Nanobody variants against a RelE/ParE family toxin

The target is a bacterial RelE/ParE family toxin from a type II toxin-antitoxin system.

Target sequence: MAYSVRIKRSAVKALGRIPKHDRVRIVDAIDGLAEHPHAGSSLKGGLRGLRRLRVGVYRVVYEVQDAALVILVVRVAHRGTVYRY

Starting nanobody (VHH), numbered sequentially: QVQLVESGGGLVQPGGSLRLSCAASGFTFMLYYMTWVRQAPGKGPEWIATIDLLGNTYYADSTKGRFTISRDNAKNTLYLQMTSLKPEDTALYYCARSHGLDRSGTGLDYRGPGTQVTVSS

Predicted starting complex, target first:
Amino acid sequence: MAYSVRIKRSAVKALGRIPKHDRVRIVDAIDGLAEHPHAGSSLKGGLRGLRRLRVGVYRVVYEVQDAALVILVVRVAHRGTVYRY
Amino acid sequence: QVQLVESGGGLVQPGGSLRLSCAASGFTFMLYYMTWVRQAPGKGPEWIATIDLLGNTYYADSTKGRFTISRDNAKNTLYLQMTSLKPEDTALYYCARSHGLDRSGTGLDYRGPGTQVTVSS
Repeated sequence: MAYSVRIKRSAVKALGRIPKHDRVRIVDAIDGLAEHPHAGSSLKGGLRGLRRLRVGVYRVVYEVQDAALVILVVRVAHRGTVYRY
Repeated sequence: QVQLVESGGGLVQPGGSLRLSCAASGFTFMLYYMTWVRQAPGKGPEWIATIDLLGNTYYADSTKGRFTISRDNAKNTLYLQMTSLKPEDTALYYCARSHGLDRSGTGLDYRGPGTQVTVSS
């Protein structure tokens, strides 16, 4: 059973601004979520229901929508800025 | 697994038009730069056009103004609209996935088998 990966427009824009060598690794990691949706760690508090995947100094924040078989990537950012709300 | 399958090639007369398609599967299409490359018999690969994640397009001088690259992320499909075709456009055309703009045509991680375009009277 394979999940499809969807990505918010803002996360795509952020990914486009990331240097190529880091972007390659982040994109590959995001693709891997289709087969391993729970590879990231669960988040708590105000981010409850979301997961975080670590890729070097970057973090990918995403949601697993089991009923729809969808992984929604909501944010890609440097570890120092990814949780600013 | 990554698959790229081109179609739409064929024999056309000089001045004619063709639209090439590339069906992609096995990866998250919208996250990648997509590229068209062509190779004529006895020649090295020639970069033709690239489209990035945001839809910005980049073209080789030899085809600028005549070829248009586009993508449909909902259908996982890459296109090349070719117009004003010349005999020197005769080549095997293949789409490729890349991680950035590389005008050399050598920085590609996957490519399809290609579709033949022959421009001849």

Every structure and binding outcome described here comes from computation, and none has been measured.

What does T28Y, in the nanobody's CDR1 loop, do to the starting template? It ranks worse. Neither version can be placed reliably on the target, so no contacts explain the loss.

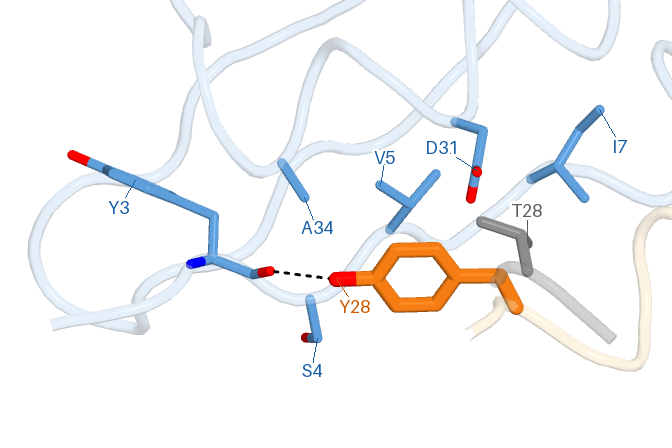
T28Y near target V5, I7 and D31, with the old side chain gray, the new one orange and target residues blue. Here and below, any dashes link polar atoms that lie close in one sampled model; only those that persist from model to model count as bonds in the text.

What happens when Y33G removes an aromatic ring from CDR1? Predicted binding is essentially unchanged, and the template stays as it is. The glycine makes no consistent contact with the target, and the template's uncertain placement leaves the tyrosine's role unknown.

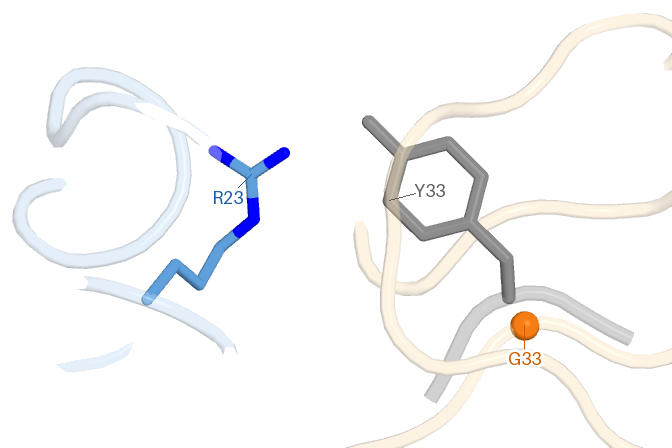
Y33G, shown with target R23.

How does L54V, in CDR2, compare? It is predicted to be neutral and is not kept. The shorter valine rests against target K13, but there is no dependable picture of the leucine for comparison.

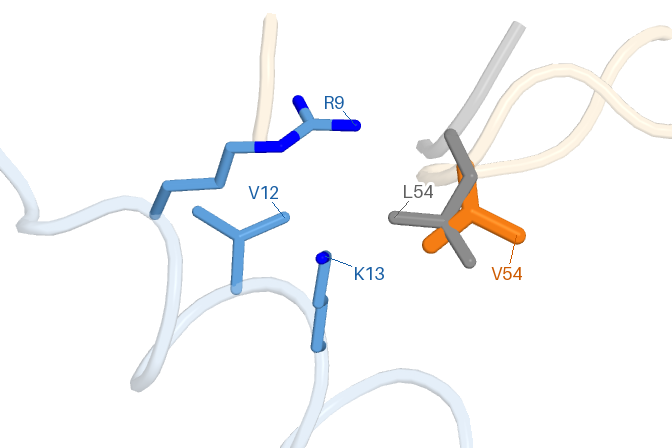
L54V with target R9, V12 and K13.

What about the neighboring mutation, L53F? Predicted affinity rises sharply, and this design becomes the template. Whereas the leucine version has no clear binding mode, phenylalanine settles against target V12, L15, G16 and R23, all in helices. A broad, flat ring probably suits this patch because it can cover the nonpolar side chains and lie close over the glycine.

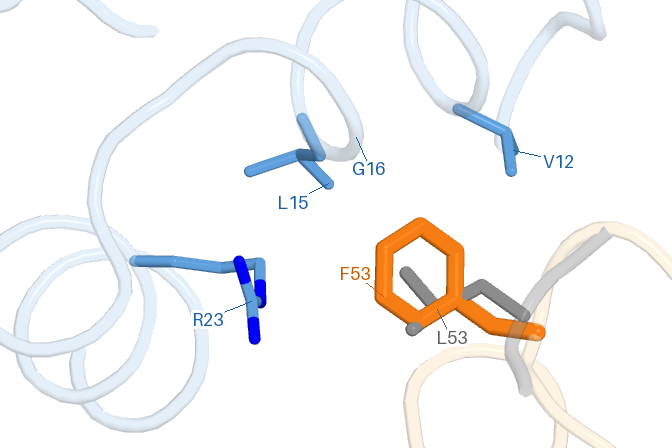
L53F with target V12, L15, G16 and R23.

With F53 in place, how does M30L in CDR1 fare? It is predicted to bind worse. Methionine and leucine both lie against I7 on a target strand, so the contacts do not explain the difference. Branched leucine may fit less easily than a flexible, unbranched chain.

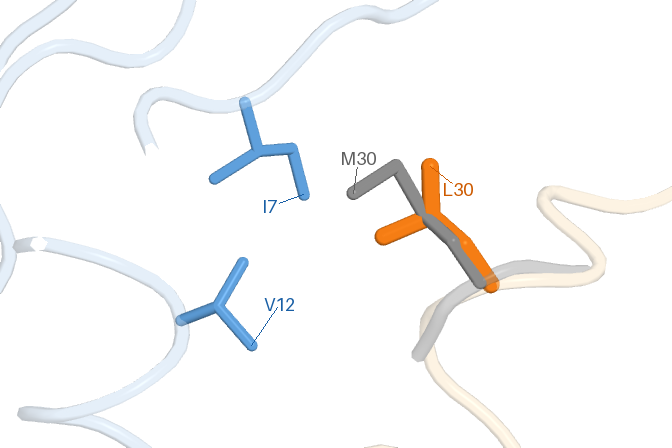
M30L beside target I7 and V12.

What is the effect of H99Y, in CDR3? Predicted binding is reduced. Histidine touches target V24 and hydrogen-bonds through its backbone to target R23. Tyrosine keeps both interactions and adds packing and a hydrogen bond with target D28. An added bond need not be a net gain, perhaps because covering a carboxylate costs it favorable contact with water.

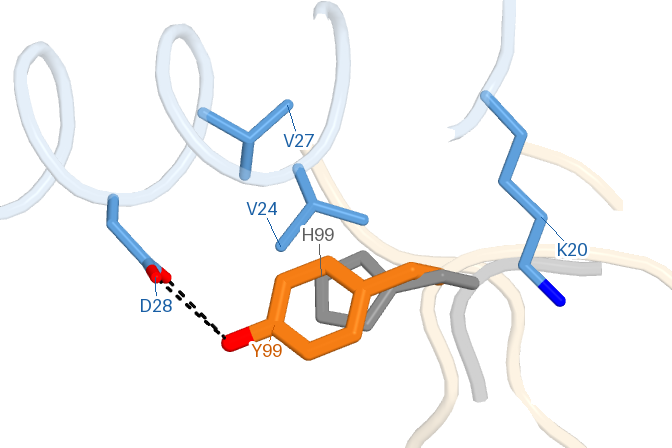
H99Y with target K20, V24, V27 and D28.

How does the template respond to F53V? Predicted affinity falls steeply. Valine still reaches target V12 but loses the ring's contacts with L15, G16 and R23, and a new hydrogen bond from binder Y32 to target D28 does not make up the difference. Being hydrophobic is apparently not enough here without the reach to span the patch.

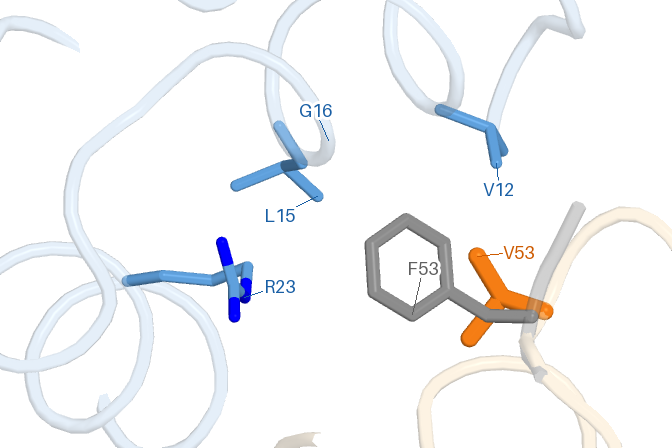
F53V with target V12, L15, G16 and R23.

What if H99L puts an aliphatic side chain in CDR3? The mutation is predicted to be deleterious. Leucine preserves the backbone hydrogen bond to target R23 and the contact with V24, and also meets target V27. Again, added contact accompanies a poorer result, which suggests that histidine's compact, polar ring fits in a way that neither replacement matches.

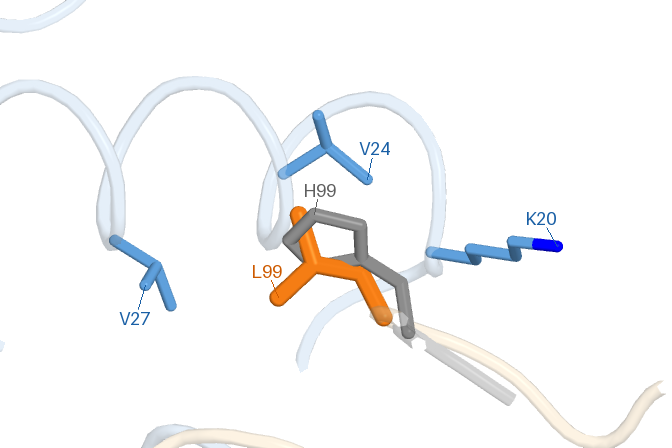
H99L near target K20, V24 and V27.

How does T28Y behave on the template carrying F53? It ranks far worse. Threonine sits against target V5 and hydrogen-bonds to target D31 through both backbone and side chain, whereas the tyrosine design cannot be positioned with confidence. The likely reason is that a small hydroxyl-bearing residue fits close to the aspartate, where a bulky ring cannot reproduce that geometry.

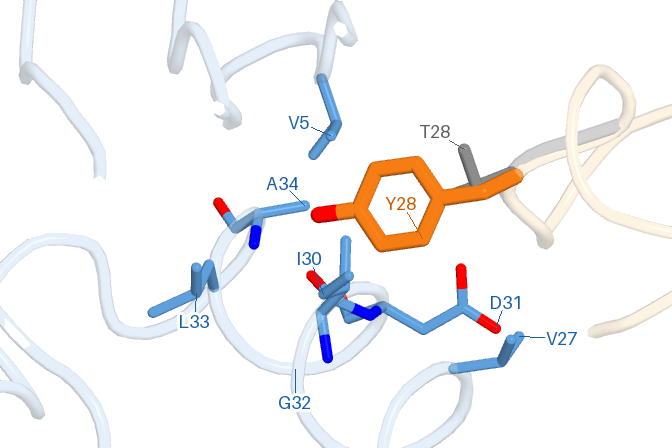
T28Y laid onto the template's pose, with target V5, V27, I30 and D31.

What does S98G, in CDR3, do? Predicted binding is improved, and the mutation joins L53F in the template. Neither serine nor glycine has a lasting contact with the target, so any effect is presumably indirect. Glycine allows backbone angles that might help the loop position binder H99.

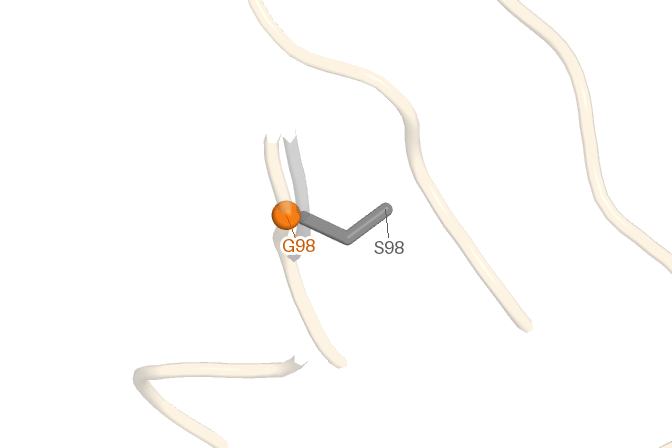
S98G, with no target residue close enough to be drawn.

How does M30Q perform on this template? It is predicted to be neutral, so methionine stays. Glutamine leans on target I7 as methionine does. Set beside the leucine result, this hints that an unbranched shape matters more here than hydrophobicity.

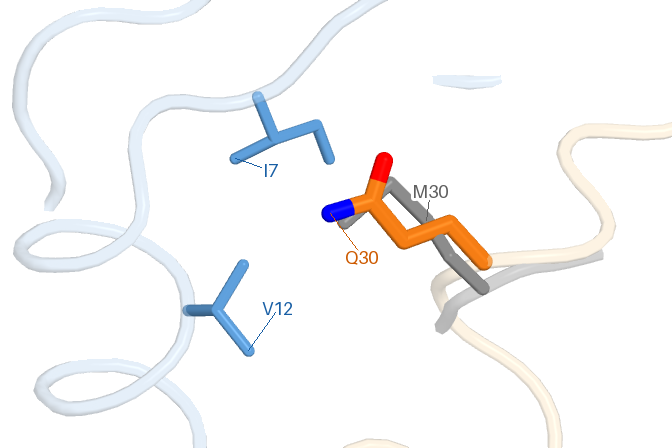
M30Q beside target I7 and V12.

What comes of placing glutamates in CDR2 and CDR3 with L54E/G100E? The design ranks about the same and is not carried forward. Binder L54 only grazes target V12, K13 and G16, and E54 merely brushes G16. Binder G100 has no regular partner, while E100 lies against target K20 and forms a salt bridge with it. A gain and a loss may cancel, or both mutations may matter little.

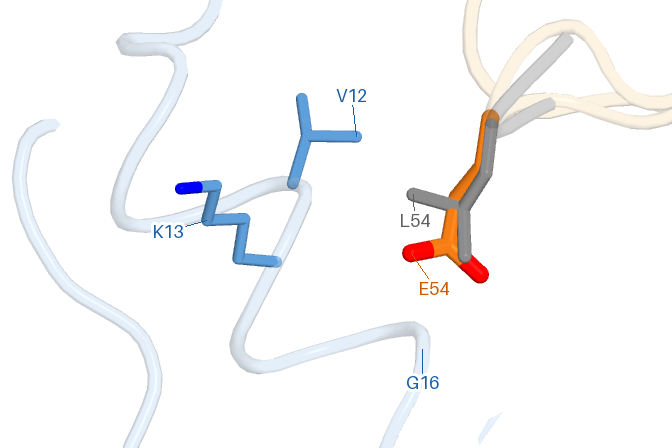
L54E with target V12, K13 and G16.

What about L31W/H99A, which enlarges a CDR1 residue and shrinks one in CDR3? Predicted binding is greatly reduced, and no reliable arrangement of the complex emerges. In the template, L31 nestles among the hydrophobic target residues I7, L15, V27 and I30, while H99 engages target R23 and V24. Tryptophan may overfill the first site and alanine may lose packing at the second, but their effects cannot be separated.

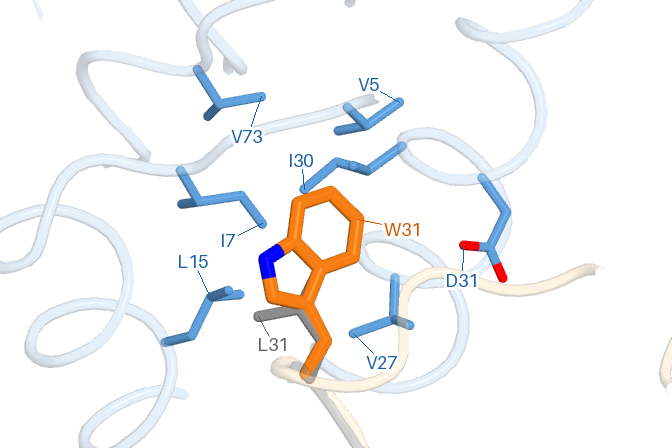
L31W laid onto the template's pose, with target I7, L15, V27 and I30.

Where does F53A/H99D rank? Far worse than the template, with no trustworthy placement on the target. Alanine removes the ring that covers target V12, L15, G16 and R23, and aspartate brings a negative charge to where histidine meets target R23 and V24. The F53V result makes the missing ring a plausible cause, though H99D may contribute.

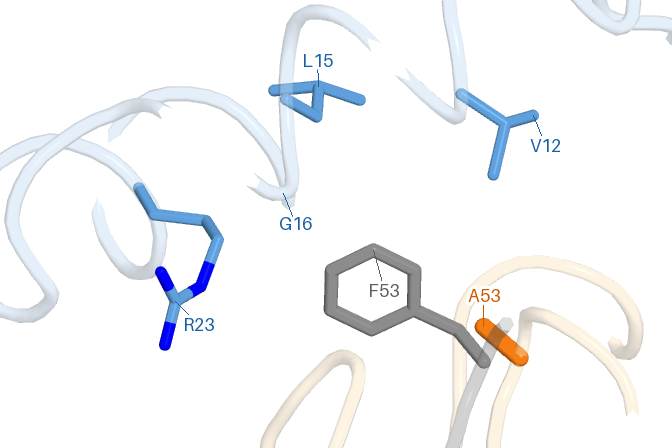
F53A with target V12, L15, G16 and R23.

What happens when two earlier mutations are paired as M30Q/G100E? Predicted affinity rises, and both enter the template. Q30 retains methionine's contact with target I7 and adds a hydrogen bond to its backbone, while binder T28 now touches I7 too. Unlike glycine, E100 reaches target K20, packing against it and pairing with its positive charge. Since M30Q alone is neutral, the glutamate probably contributes, but Q30's hydrogen bond appears only in this pairing, so the gain may need both.

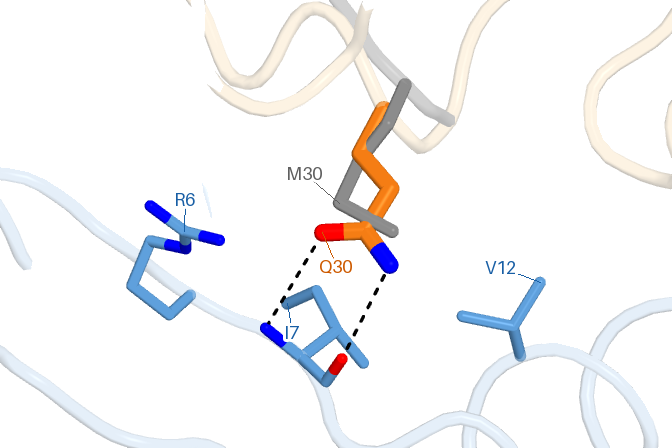
M30Q with target R6, I7 and V12.

How does the polar substitution L54N affect this template? The design is predicted to bind worse. Leucine now rests against target V12, which asparagine only skims. A nonpolar side chain seems a better partner for that valine, consistent with the neutral L54V and with a possible hidden cost of L54E.

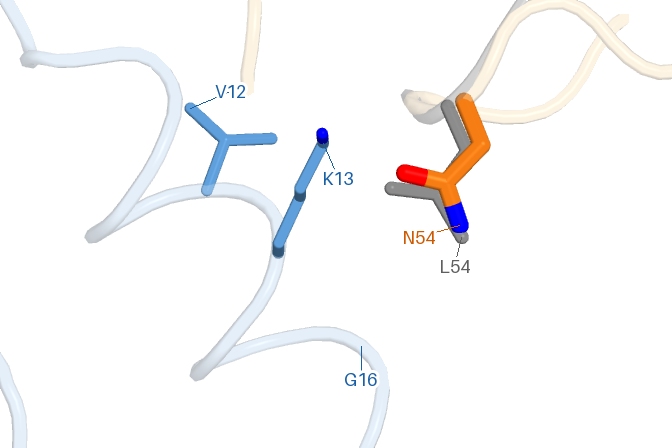
L54N near target V12, K13 and G16.

What does a negative charge do in F53E? It is predicted to be strongly deleterious. Glutamate keeps the contact with target V12, loses those with L15, G16 and R23, and forms no salt bridge to that arginine. The patch appears to favor broad nonpolar coverage despite the positive charge nearby.

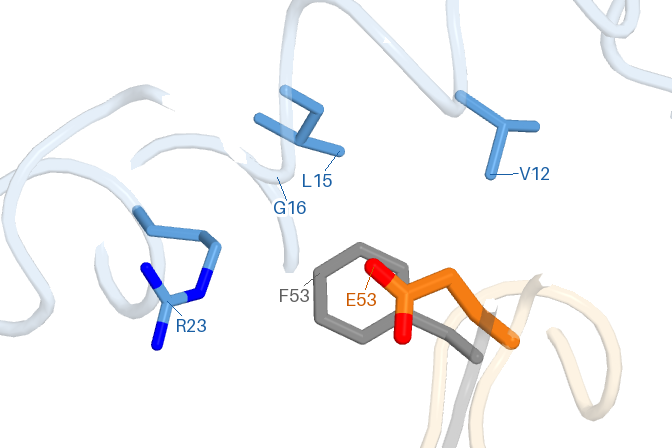
F53E with target V12, L15, G16 and R23.

The best design overall is M30Q/L53F/S98G/G100E, which ranks far better than the start and has a confidently predicted interface.

Its sequence: QVQLVESGGGLVQPGGSLRLSCAASGFTFQLYYMTWVRQAPGKGPEWIATIDFLGNTYYADSTKGRFTISRDNAKNTLYLQMTSLKPEDTALYYCARGHELDRSGTGLDYRGPGTQVTVSS

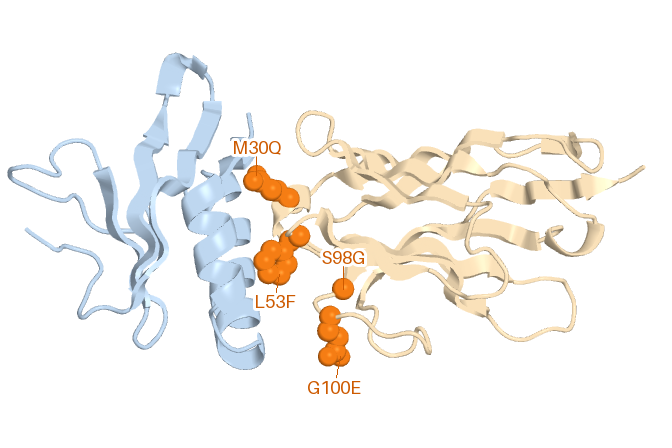
The whole final complex, with the target pale blue, the binder pale orange and side chains that differ from the start as orange spheres.

Against this target, the predictions most clearly favor phenylalanine at binder position 53, spanning target V12, L15, G16 and R23. Leucine, valine and glutamate all rank far below it. Binder L31 occupies the adjoining hydrophobic site of target I7, L15, V27 and I30, and a nonpolar residue at 54 adds contact with target V12.

Around this core, the models favor well-placed polar groups. Binder T28 and Y32 hydrogen-bond to target D31, and H99 lies on target V24 and V27 while its backbone bonds to R23. Glutamine at 30 and glutamate at 100 are favored together, reaching the target's I7 backbone and K20 respectively. Glycine is preferred to serine at 98 without any steady contact of its own.

The predictions argue against losing the ring at 53, and against tyrosine at 28, leucine at 30, asparagine at 54, tyrosine or leucine at 99, and the L31W/H99A pair. They appear to reward a side chain's fit to its site more than added contact alone.